# A nanobody on the surface of a HIT family protein

The surface this nanobody covers is assembled from both ends of its target, a HIT family protein from Betaproteobacteria. The N-terminal region supplies a short helix, a strand and neighboring loops, and the C-terminal region adds another helix. Nonpolar side chains here lie among acids and arginines.

Target sequence: MNATLRRFNHPAALVREFEHWVVLIRPVQPTPLSCVIAARADVNSLGELEAAAGAQLPAEIAGFEAAVRRVAPAVRFNYLALMMVDPNPHFHAIPRYAAALSLDGIECRDTDFPRPVDVLRGLEIDAATLDRWRALLADRWTR

Starting nanobody, a VHH of 113 residues: DVQLVESGGGLVQPGGSLRLSCAASESIFKFNAMAWYRQGPGEQRELVAVISSWGDTYYADSVKGRFTISRDNAKNMVYLLMSNLRPEDTAVYYCNRFGRGPWGQGTQVTVSS

Modelled complex:
């Protein structure tokens, strides 16, 4: 298990596992259901990934987007590979919402839409709500 | 094909031990994190432990150091070894694919003197 997986609370934050990637619920939720798609490999750049990991990524992203849309009305998705502090390959996978929404009884808004999202600014939610969102997304994943 | 069956519950004295088993079909087990949850009388279901498909584990604070989750990939089995049991561990215990349905019927654990 690489350091980035540990920082994002693997395995407690798990939404879904794949051979080369995992999907983890982000501790900071700039928009509802924001996740990290993180590589299993203990490498320090995207270019160091095995070809098989890169080949699987489109299907895994399609699965993520479908799962999110079964739960909330995301209209776009942002993928950010920053890797400044956490060097192992990972994407912040941020669903974007054009209008206010209610999720699990909580009113949310993507206040940056349609501008670039500030991944450091999070919704005011507690740990129990975050875990319910993780579980909800995991349950709606069909592949 | 429903392929999650919990077993191994029973009545045990405080301080005792039990091992719970969860039998899963290969299609459910492969590449899935597995988890044990429990639900006590009048309580909401709560997470007990998680094991990733590669063997990484997480434990709720209430059971850390007393419970051990494990998996046997050859048998498609998940286990929960419960030691130093307390009355507050009394619950129905459920195994599933860590937040993915369906839920099984569970197995009852009762800790009573």
């Amino acid at each position: 298990m690489n350091a980035t997986l540990r920082r994002f609370n693997h395995p407690a934050a798990l939404v879904r596992e794949f051979e080369h990637w995992v999907v983890l619920i982000r501790p900071v939720q700039p928009t509802p259901l924001s996740c990290v798609i993180a590589a299993r490999a203990d490498v320090n750049s995207l270019g160091e990934l095995e070809a098989a990991a890169g080949a699987q990524l489109p299907a895994e992203i399609a699965g993520f987007e479908a799962a999110v849309r079964r739960v909330a009305p995301a209209v776009r998705f942002n993928y950010l590979a920053l890797m400044m502090v956490d060097p192992n390959p990972h994407f912040h996978a941020i669903p974007r919402y054009a209008a206010a929404l209610s999720l699990d009884g909580i009113e949310c808004r993507d206040t940056d839409f349609p501008r670039p999202v500030d991944v450091l600014r999070g919704l005011e939610i507690d740990a129990a709500t975050l875990d319910r969102w993780r579980a909800l997304l995991a349950d709606r994943w069909t592949r | 094909d429903v392929q999650l069956v919990e077993s191994g519950g029973g009545l045990v004295q405080p301080g005792g031990s039990l091992r719970l088993s969860c039998a899963a079909s290969e299609s459910i087990f492969k590449f899935n994190a597995m988890a044990w949850y429990r639900q006590g009388p009048g309580e909401q279901r709560e997470l007990v432990a998680v094991i990733s498909s590669w063997g990484d584990t997480y434990y709720a604070d209430s059971v850390k150091g007393r419970f051990t989750i494990s998996r046997d990939n050859a048998k498609n089995m998940v286990y929960l070894l419960m030691s130093n049991l307390r009355p507050e561990d009394t619950a129905v215990y459920y195994c599933n694919r860590f937040g993915r349905g369906p839920w099984g019927q569970g197995t009852q654990v009762t800790v009573s003197s």

Both chains are numbered sequentially, with no antibody numbering scheme. None of these binders has been made or assayed, so every structure and binding effect is a computed prediction.

At the outset, the binder's CDR1 and CDR2 meet target E17 through hydrogen bonds from A33 and S53. Binder W54 lies against target E17, E19 and R40, while binder V50, D56 and Y58 gather around target P11. In CDR3, binder F98 rests on target A12, L14 and R134, and binder R100 reaches target A138, D139 and W141.

Every mutation is in the binder, and we compare each mutant with the template, meaning the best design so far.

## 1. K30R

With K30R in CDR1, predicted binding is essentially unchanged. Neither lysine nor arginine makes a lasting contact with the target, so exchanging one positive side chain for another probably goes unnoticed at the interface. The template keeps its lysine.

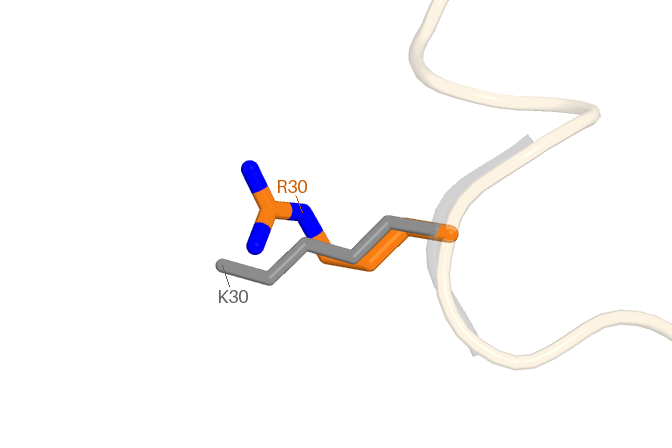
K30R, with the old side chain gray and the new one orange; target residues, blue in these close-ups, are too distant to be drawn here. The close-ups each come from a single predicted structure, whose polar contacts are dashed; the text follows the consensus of the predictions, so the two can differ.

## 2. A33W, T57I and F98Y

This mutant combines A33W, T57I and F98Y, and predicted binding is greatly reduced. It has no reliable pose from which to read contacts. In the template, binder A33 holds its backbone against target E17, and binder T57 only grazes target P11. Tryptophan may be too large for position 33, but we cannot separate the three mutations, and none is kept.

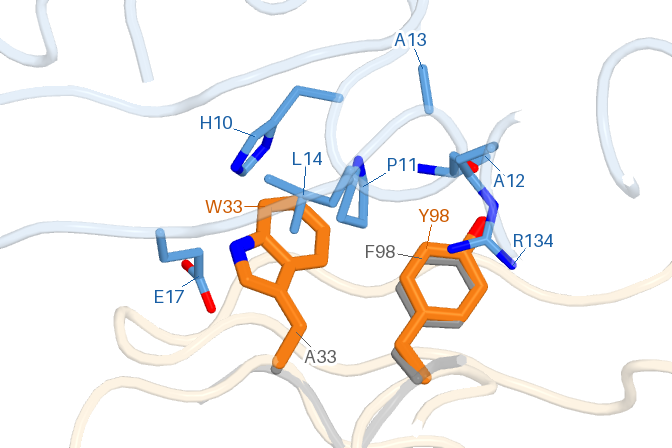
F98Y and A33W, with the mutant overlaid on the earlier pose, near target A12, L14, E17 and R134.

## 3. Y58I and F98S

Predicted binding is also sharply reduced by Y58I with F98S, again leaving no dependable pose. Two binder rings disappear together: Y58 from target P11 and A12, and F98 from target A12, L14 and R134. Uncovering this largely nonpolar patch is a plausible cause, and the template stands.

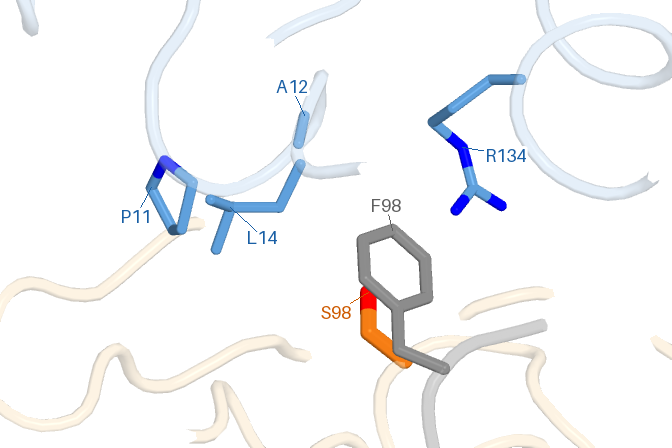
F98S beside target P11, A12, L14 and R134.

## 4. F98Y and R100S

Pairing F98Y with R100S in CDR3 improves predicted binding. Tyrosine preserves the phenylalanine's packing and its backbone hydrogen bond to target R134, and adds a hydrogen bond to the backbone of target A12, presumably through its hydroxyl. Serine gives up the arginine's reach to target A138 and W141 but hydrogen-bonds to target D139. Either mutation could contribute, and both enter the template.

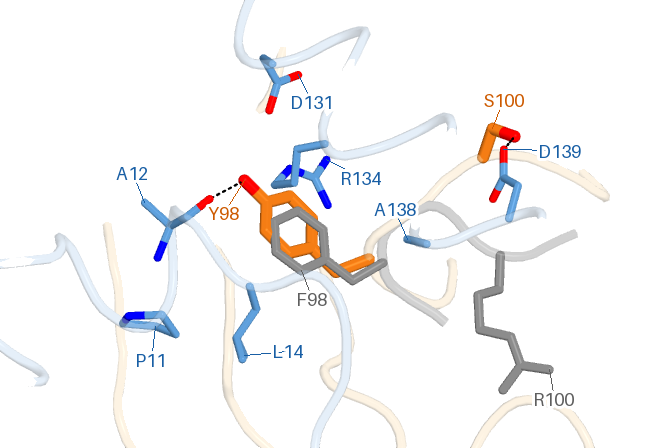
F98Y and R100S among target A12, L14, R134, A138 and D139.

## 5. N32A, A33P and G101R

N32A, A33P and G101R together give improved predicted binding. Binder position 32 remains marginal. Proline at 33, which has no amide hydrogen, trades the backbone hydrogen bond to target E17 for packing on target L14 and E17. Where glycine had no stable contact, binder R101 forms a salt bridge and a backbone hydrogen bond with target D139. Binder F31 also settles onto target F18 and E19. The credit belongs to the set, and all three are carried forward.

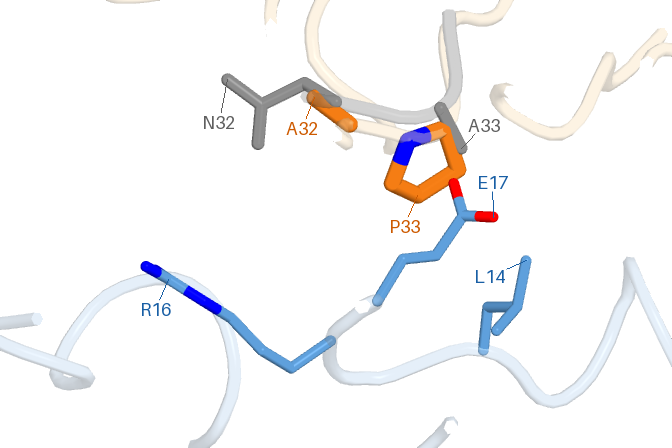
A33P and N32A next to target L14, R16 and E17.

## 6. W54N, Y58L and R101N

Next come W54N, Y58L and R101N, for which predicted binding is reduced. Binder N54 merely brushes target R40, where tryptophan packed, and binder L58 keeps target A12 but loses P11. Binder N101 retains the backbone hydrogen bond to target D139, yet a neutral amide cannot form the salt bridge. Any of these losses could matter, and we keep the template.

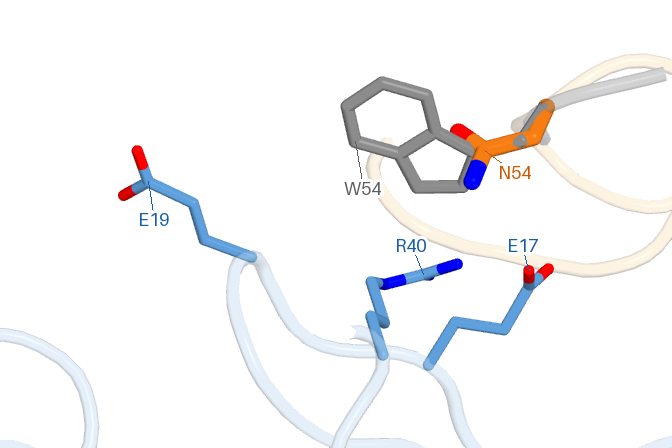
W54N near target E17, E19 and R40.

## 7. R97G

R97G leaves predicted binding about the same. Binder R97 sits near target R16, so glycine removes a pairing of positive charges, though it offers no contact of its own. Binder W54 also picks up target E19. The repulsion apparently costs little, or its relief is offset by a more flexible backbone. R97 stays.

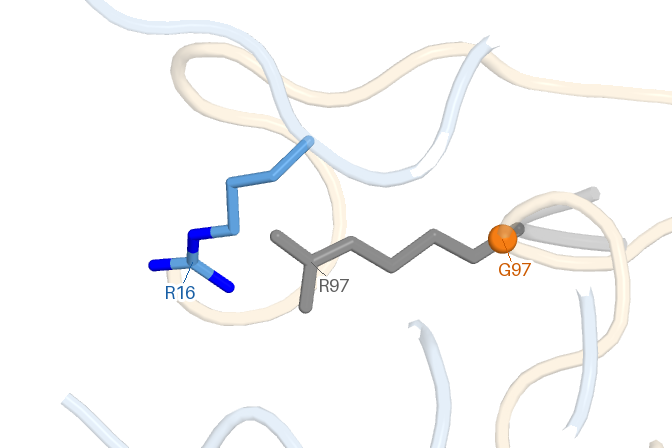
R97G and target R16.

## 8. S52R

A single CDR2 mutation, S52R, greatly reduces predicted binding. Binder S52 lightly touches target H10, P11, L14 and E17, and with arginine no convincing pose emerges. We might expect a positive charge to suit target E17, but light contact with so many neighbors suggests a tight space that arginine overfills. Serine remains.

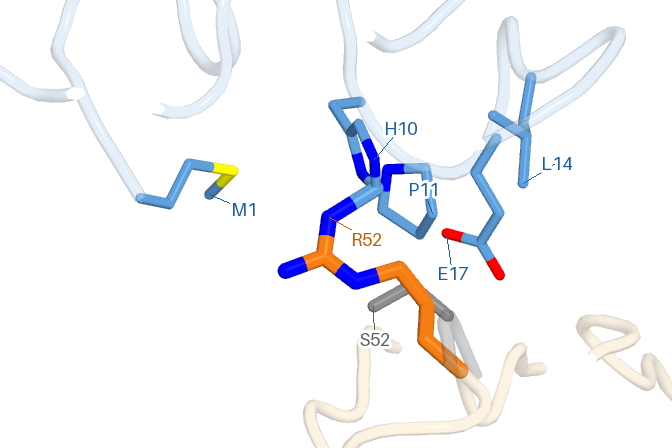
S52R surrounded by target H10, P11, L14 and E17.

## 9. W54E and D56V

When W54E accompanies D56V, predicted binding is reduced. Binder E54 still packs on target R40 and gains a salt bridge to it. Binder V56 keeps the contacts with target M1 and H10 and adds P11. These contacts look favorable and do not explain the result, so a new salt bridge is no guarantee of progress. Neither mutation is retained.

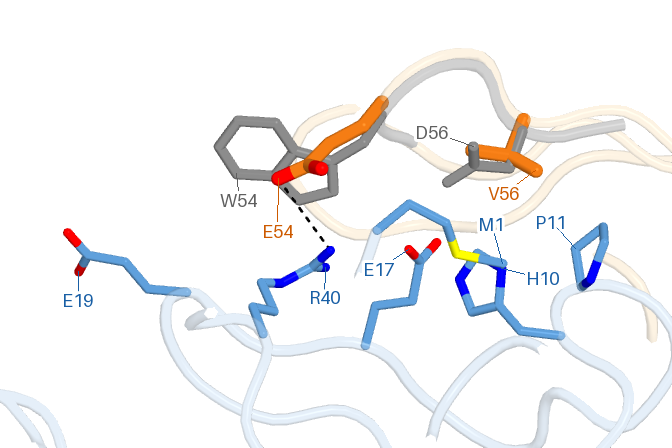
D56V and W54E with target M1, H10, P11, E17, E19 and R40.

## 10. W54Y and G99W

For W54Y with G99W, predicted binding is strongly reduced. Binder Y54 packs on target R40 much as tryptophan does. The larger change is in CDR3, where G99 skims target R134 and A135, whereas W99 presses on target R16 and A138. That bulk may disturb how the loop sits, although this pair alone cannot establish it. The template holds.

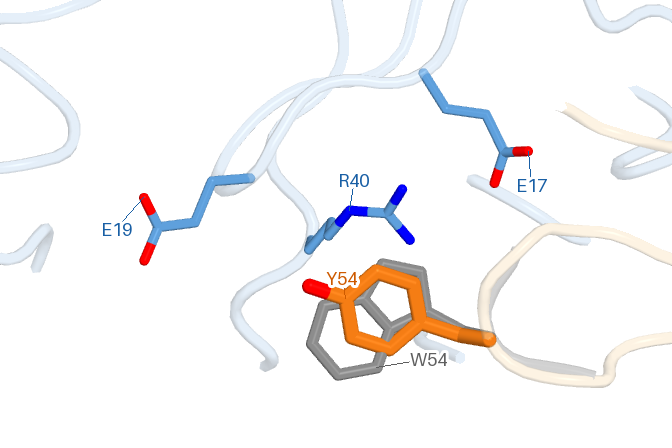
W54Y alongside target E17, E19 and R40.

## 11. G99F

G99F on its own greatly reduces predicted binding. The new ring packs on target A138, yet this time the loss clearly belongs to binder position 99. Taken with the tryptophan mutant, it suggests that CDR3 needs glycine's small size or backbone freedom to lie against the target's C-terminal helix. We keep G99.

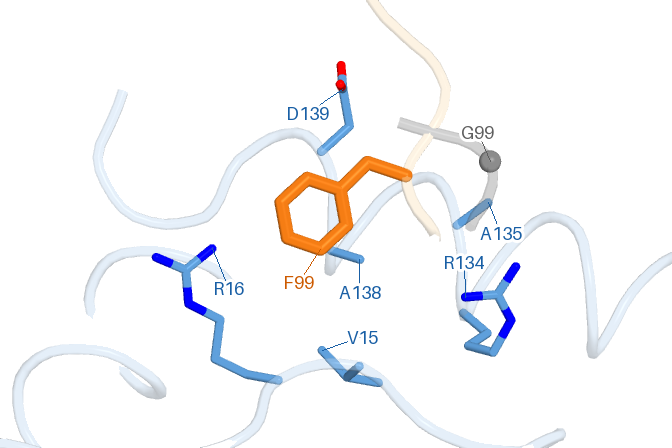
G99F near target R16, R134, A135 and A138.

## 12. Y98W, S100Y and R101G

Three CDR3 mutations, Y98W, S100Y and R101G, leave predicted binding severely reduced. Binder W98 maintains both hydrogen bonds but no longer packs on target L14. Binder Y100 rests on target D139, as serine does in the template, while G101 forfeits both the salt bridge and the backbone bond to that aspartate. The lost contacts are likely causes, in unknown proportions, and the mutant is set aside.

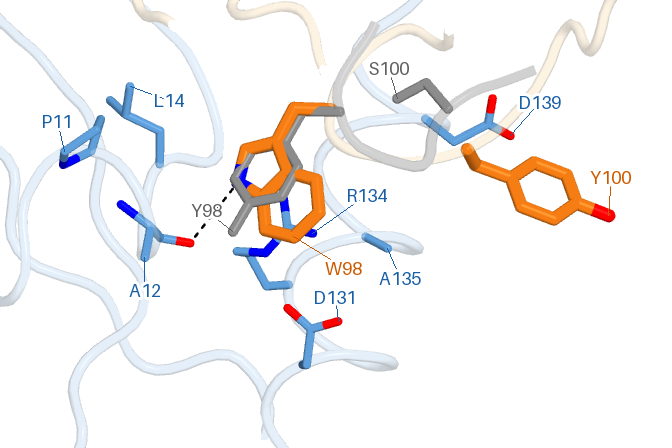
Y98W and S100Y with target A12, L14, R134 and D139.

## 13. F31S

Predicted binding is reduced by F31S in CDR1. Phenylalanine lies against target F18 and E19, whereas serine makes only a glancing contact with target E17. Since nothing else is mutated, we can reasonably infer that the ring's broad nonpolar face is useful here. F31 stays in the template.

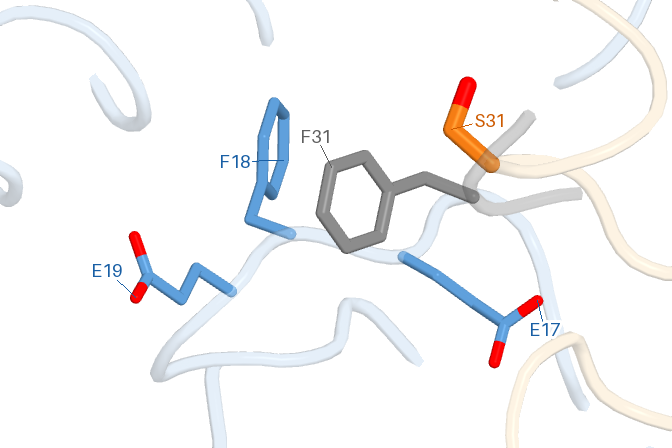
F31S beside target E17, F18 and E19.

## 14. S53T, W54R and S100F

With S53T, W54R and S100F, predicted binding is drastically reduced, and the pose becomes uncertain. Threonine's extra methyl could upset the hydrogen bonds from binder S53 to target E17. Arginine at 54 would bring a positive charge toward target R40, and phenylalanine at 100 would put a nonpolar ring by target D139. These remain untested possibilities, and none of the mutations is adopted.

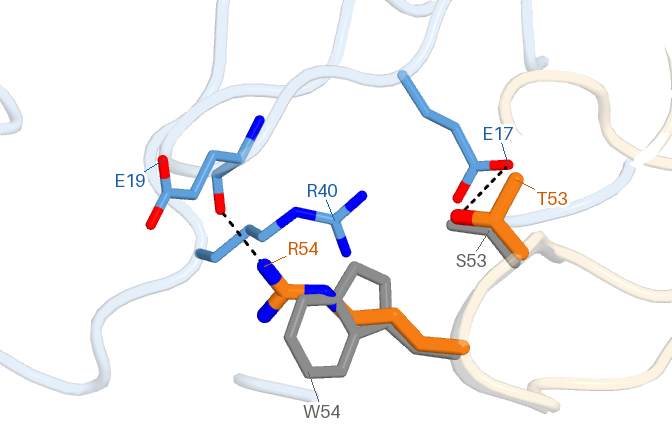
W54R and S53T near target E17, E19 and R40.

## 15. P33V and Y98N

Combining P33V with Y98N greatly reduces predicted binding. Valine packs on target L14 and E17, just as proline does. Asparagine hydrogen-bonds to target R134 and the backbone of target L14, but loses the tyrosine's packing and its bond to target A12. Polar contacts seem a poor substitute for that ring, though proline's rigidity may be missed too. The template keeps both residues.

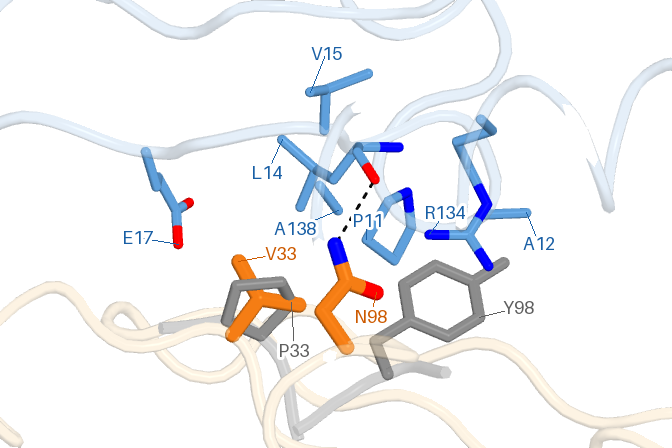
Y98N and P33V among target A12, L14, E17 and R134.

## 16. Y58S, R97Y and Y98H

The mutant carrying Y58S, R97Y and Y98H shows reduced predicted binding. Histidine at 98 preserves both hydrogen bonds and packs on target L14 and R134, but neither it nor binder S58 packs on target A12. Binder Y97 removes the positive charge near target R16 without gaining a contact. Thinner coverage of target A12 may account for the decline, and we stay with the template.

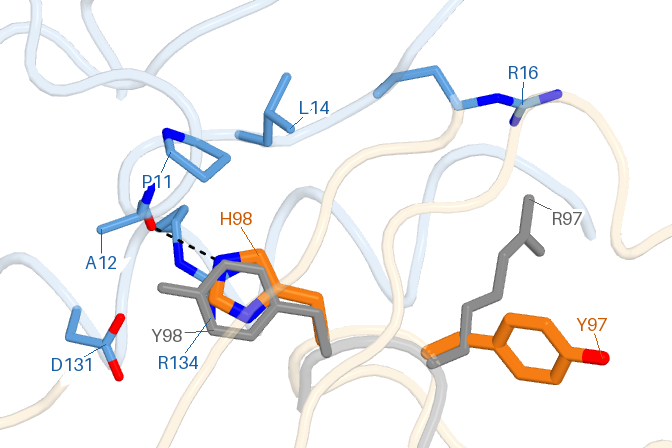
Y98H and R97Y with target A12, L14, R16 and R134.

## 17. W54D, D56F and R97E

After W54D, D56F and R97E, predicted binding is roughly unchanged. Binder D54 forms a salt bridge with target R40 but approaches the like charge of target E17. Binder F56 covers target M1 and H10 as aspartate did, and binder E97 pairs with target R143. Gains and losses may cancel, and tryptophan at 54 is evidently replaceable in this combination. The template is not updated.

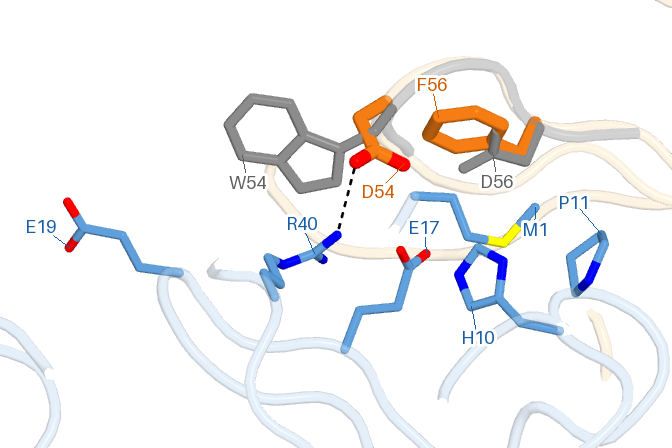
W54D and D56F near target M1, H10, E17 and R40.

## 18. S100R

S100R restores the starting residue, and predicted binding is improved. In the template, serine now only packs on target D139. Arginine packs on target A138 and D139 and hydrogen-bonds to the backbone of target A138 and W141. Its long reach and hydrogen-bond donors appear to outweigh its nearness to the positive target R16. This also hints that F98Y drove the gain in mutant 4, although the background has since changed. R100 is carried forward.

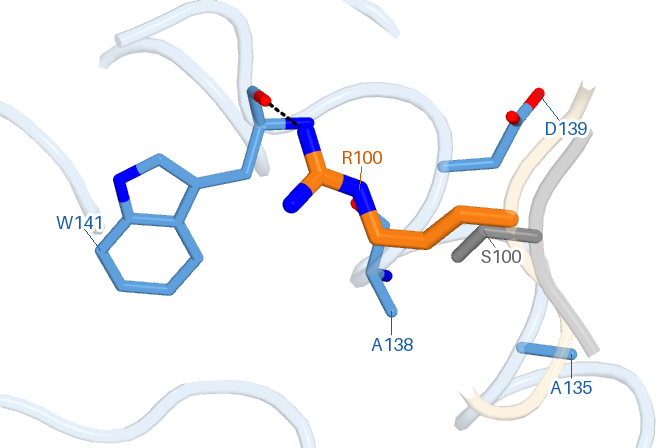
S100R beside target A135, A138, D139 and W141.

## What this target asks of a binder

Mutant 18 is the best design overall, with a confidently modelled interface and greatly improved predicted binding over the start. It differs from the starting nanobody by N32A, A33P, F98Y and G101R.

Final sequence: DVQLVESGGGLVQPGGSLRLSCAASESIFKFAPMAWYRQGPGEQRELVAVISSWGDTYYADSVKGRFTISRDNAKNMVYLLMSNLRPEDTAVYYCNRYGRRPWGQGTQVTVSS

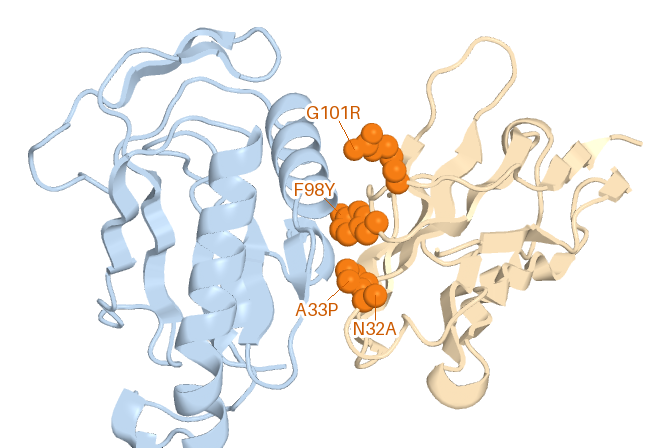
The whole final complex, with the target pale blue, the binder pale orange and side chains that differ from the start as orange spheres.

The predictions favor aromatic cover for the target's N-terminal region: binder F31 over target E17, F18 and E19, binder Y58 over target P11 and A12, and binder Y98 across target A12, L14 and R134, where it also hydrogen-bonds. Compact residues suit the space nearby, with binder P33 against target L14 and binder S53 bonding to target E17. Of these positions, only 31 is tested by a single mutation.

At the target's C-terminal end, the predictions favor two binder arginines, R100 reaching the backbone of target A138 and W141, and R101 pairing with target D139. Binder positions 30 and 97 appear tolerant, while 54 and 56 accept some replacements in combination.

The clearest things to avoid are bulk at binder S52 and G99 and loss of the ring at binder F31. Mutants that strip the rings from binder positions 58 or 98 also fare poorly. On this surface, the predictions favor a close fit, and extra salt bridges alone do not ensure a better design.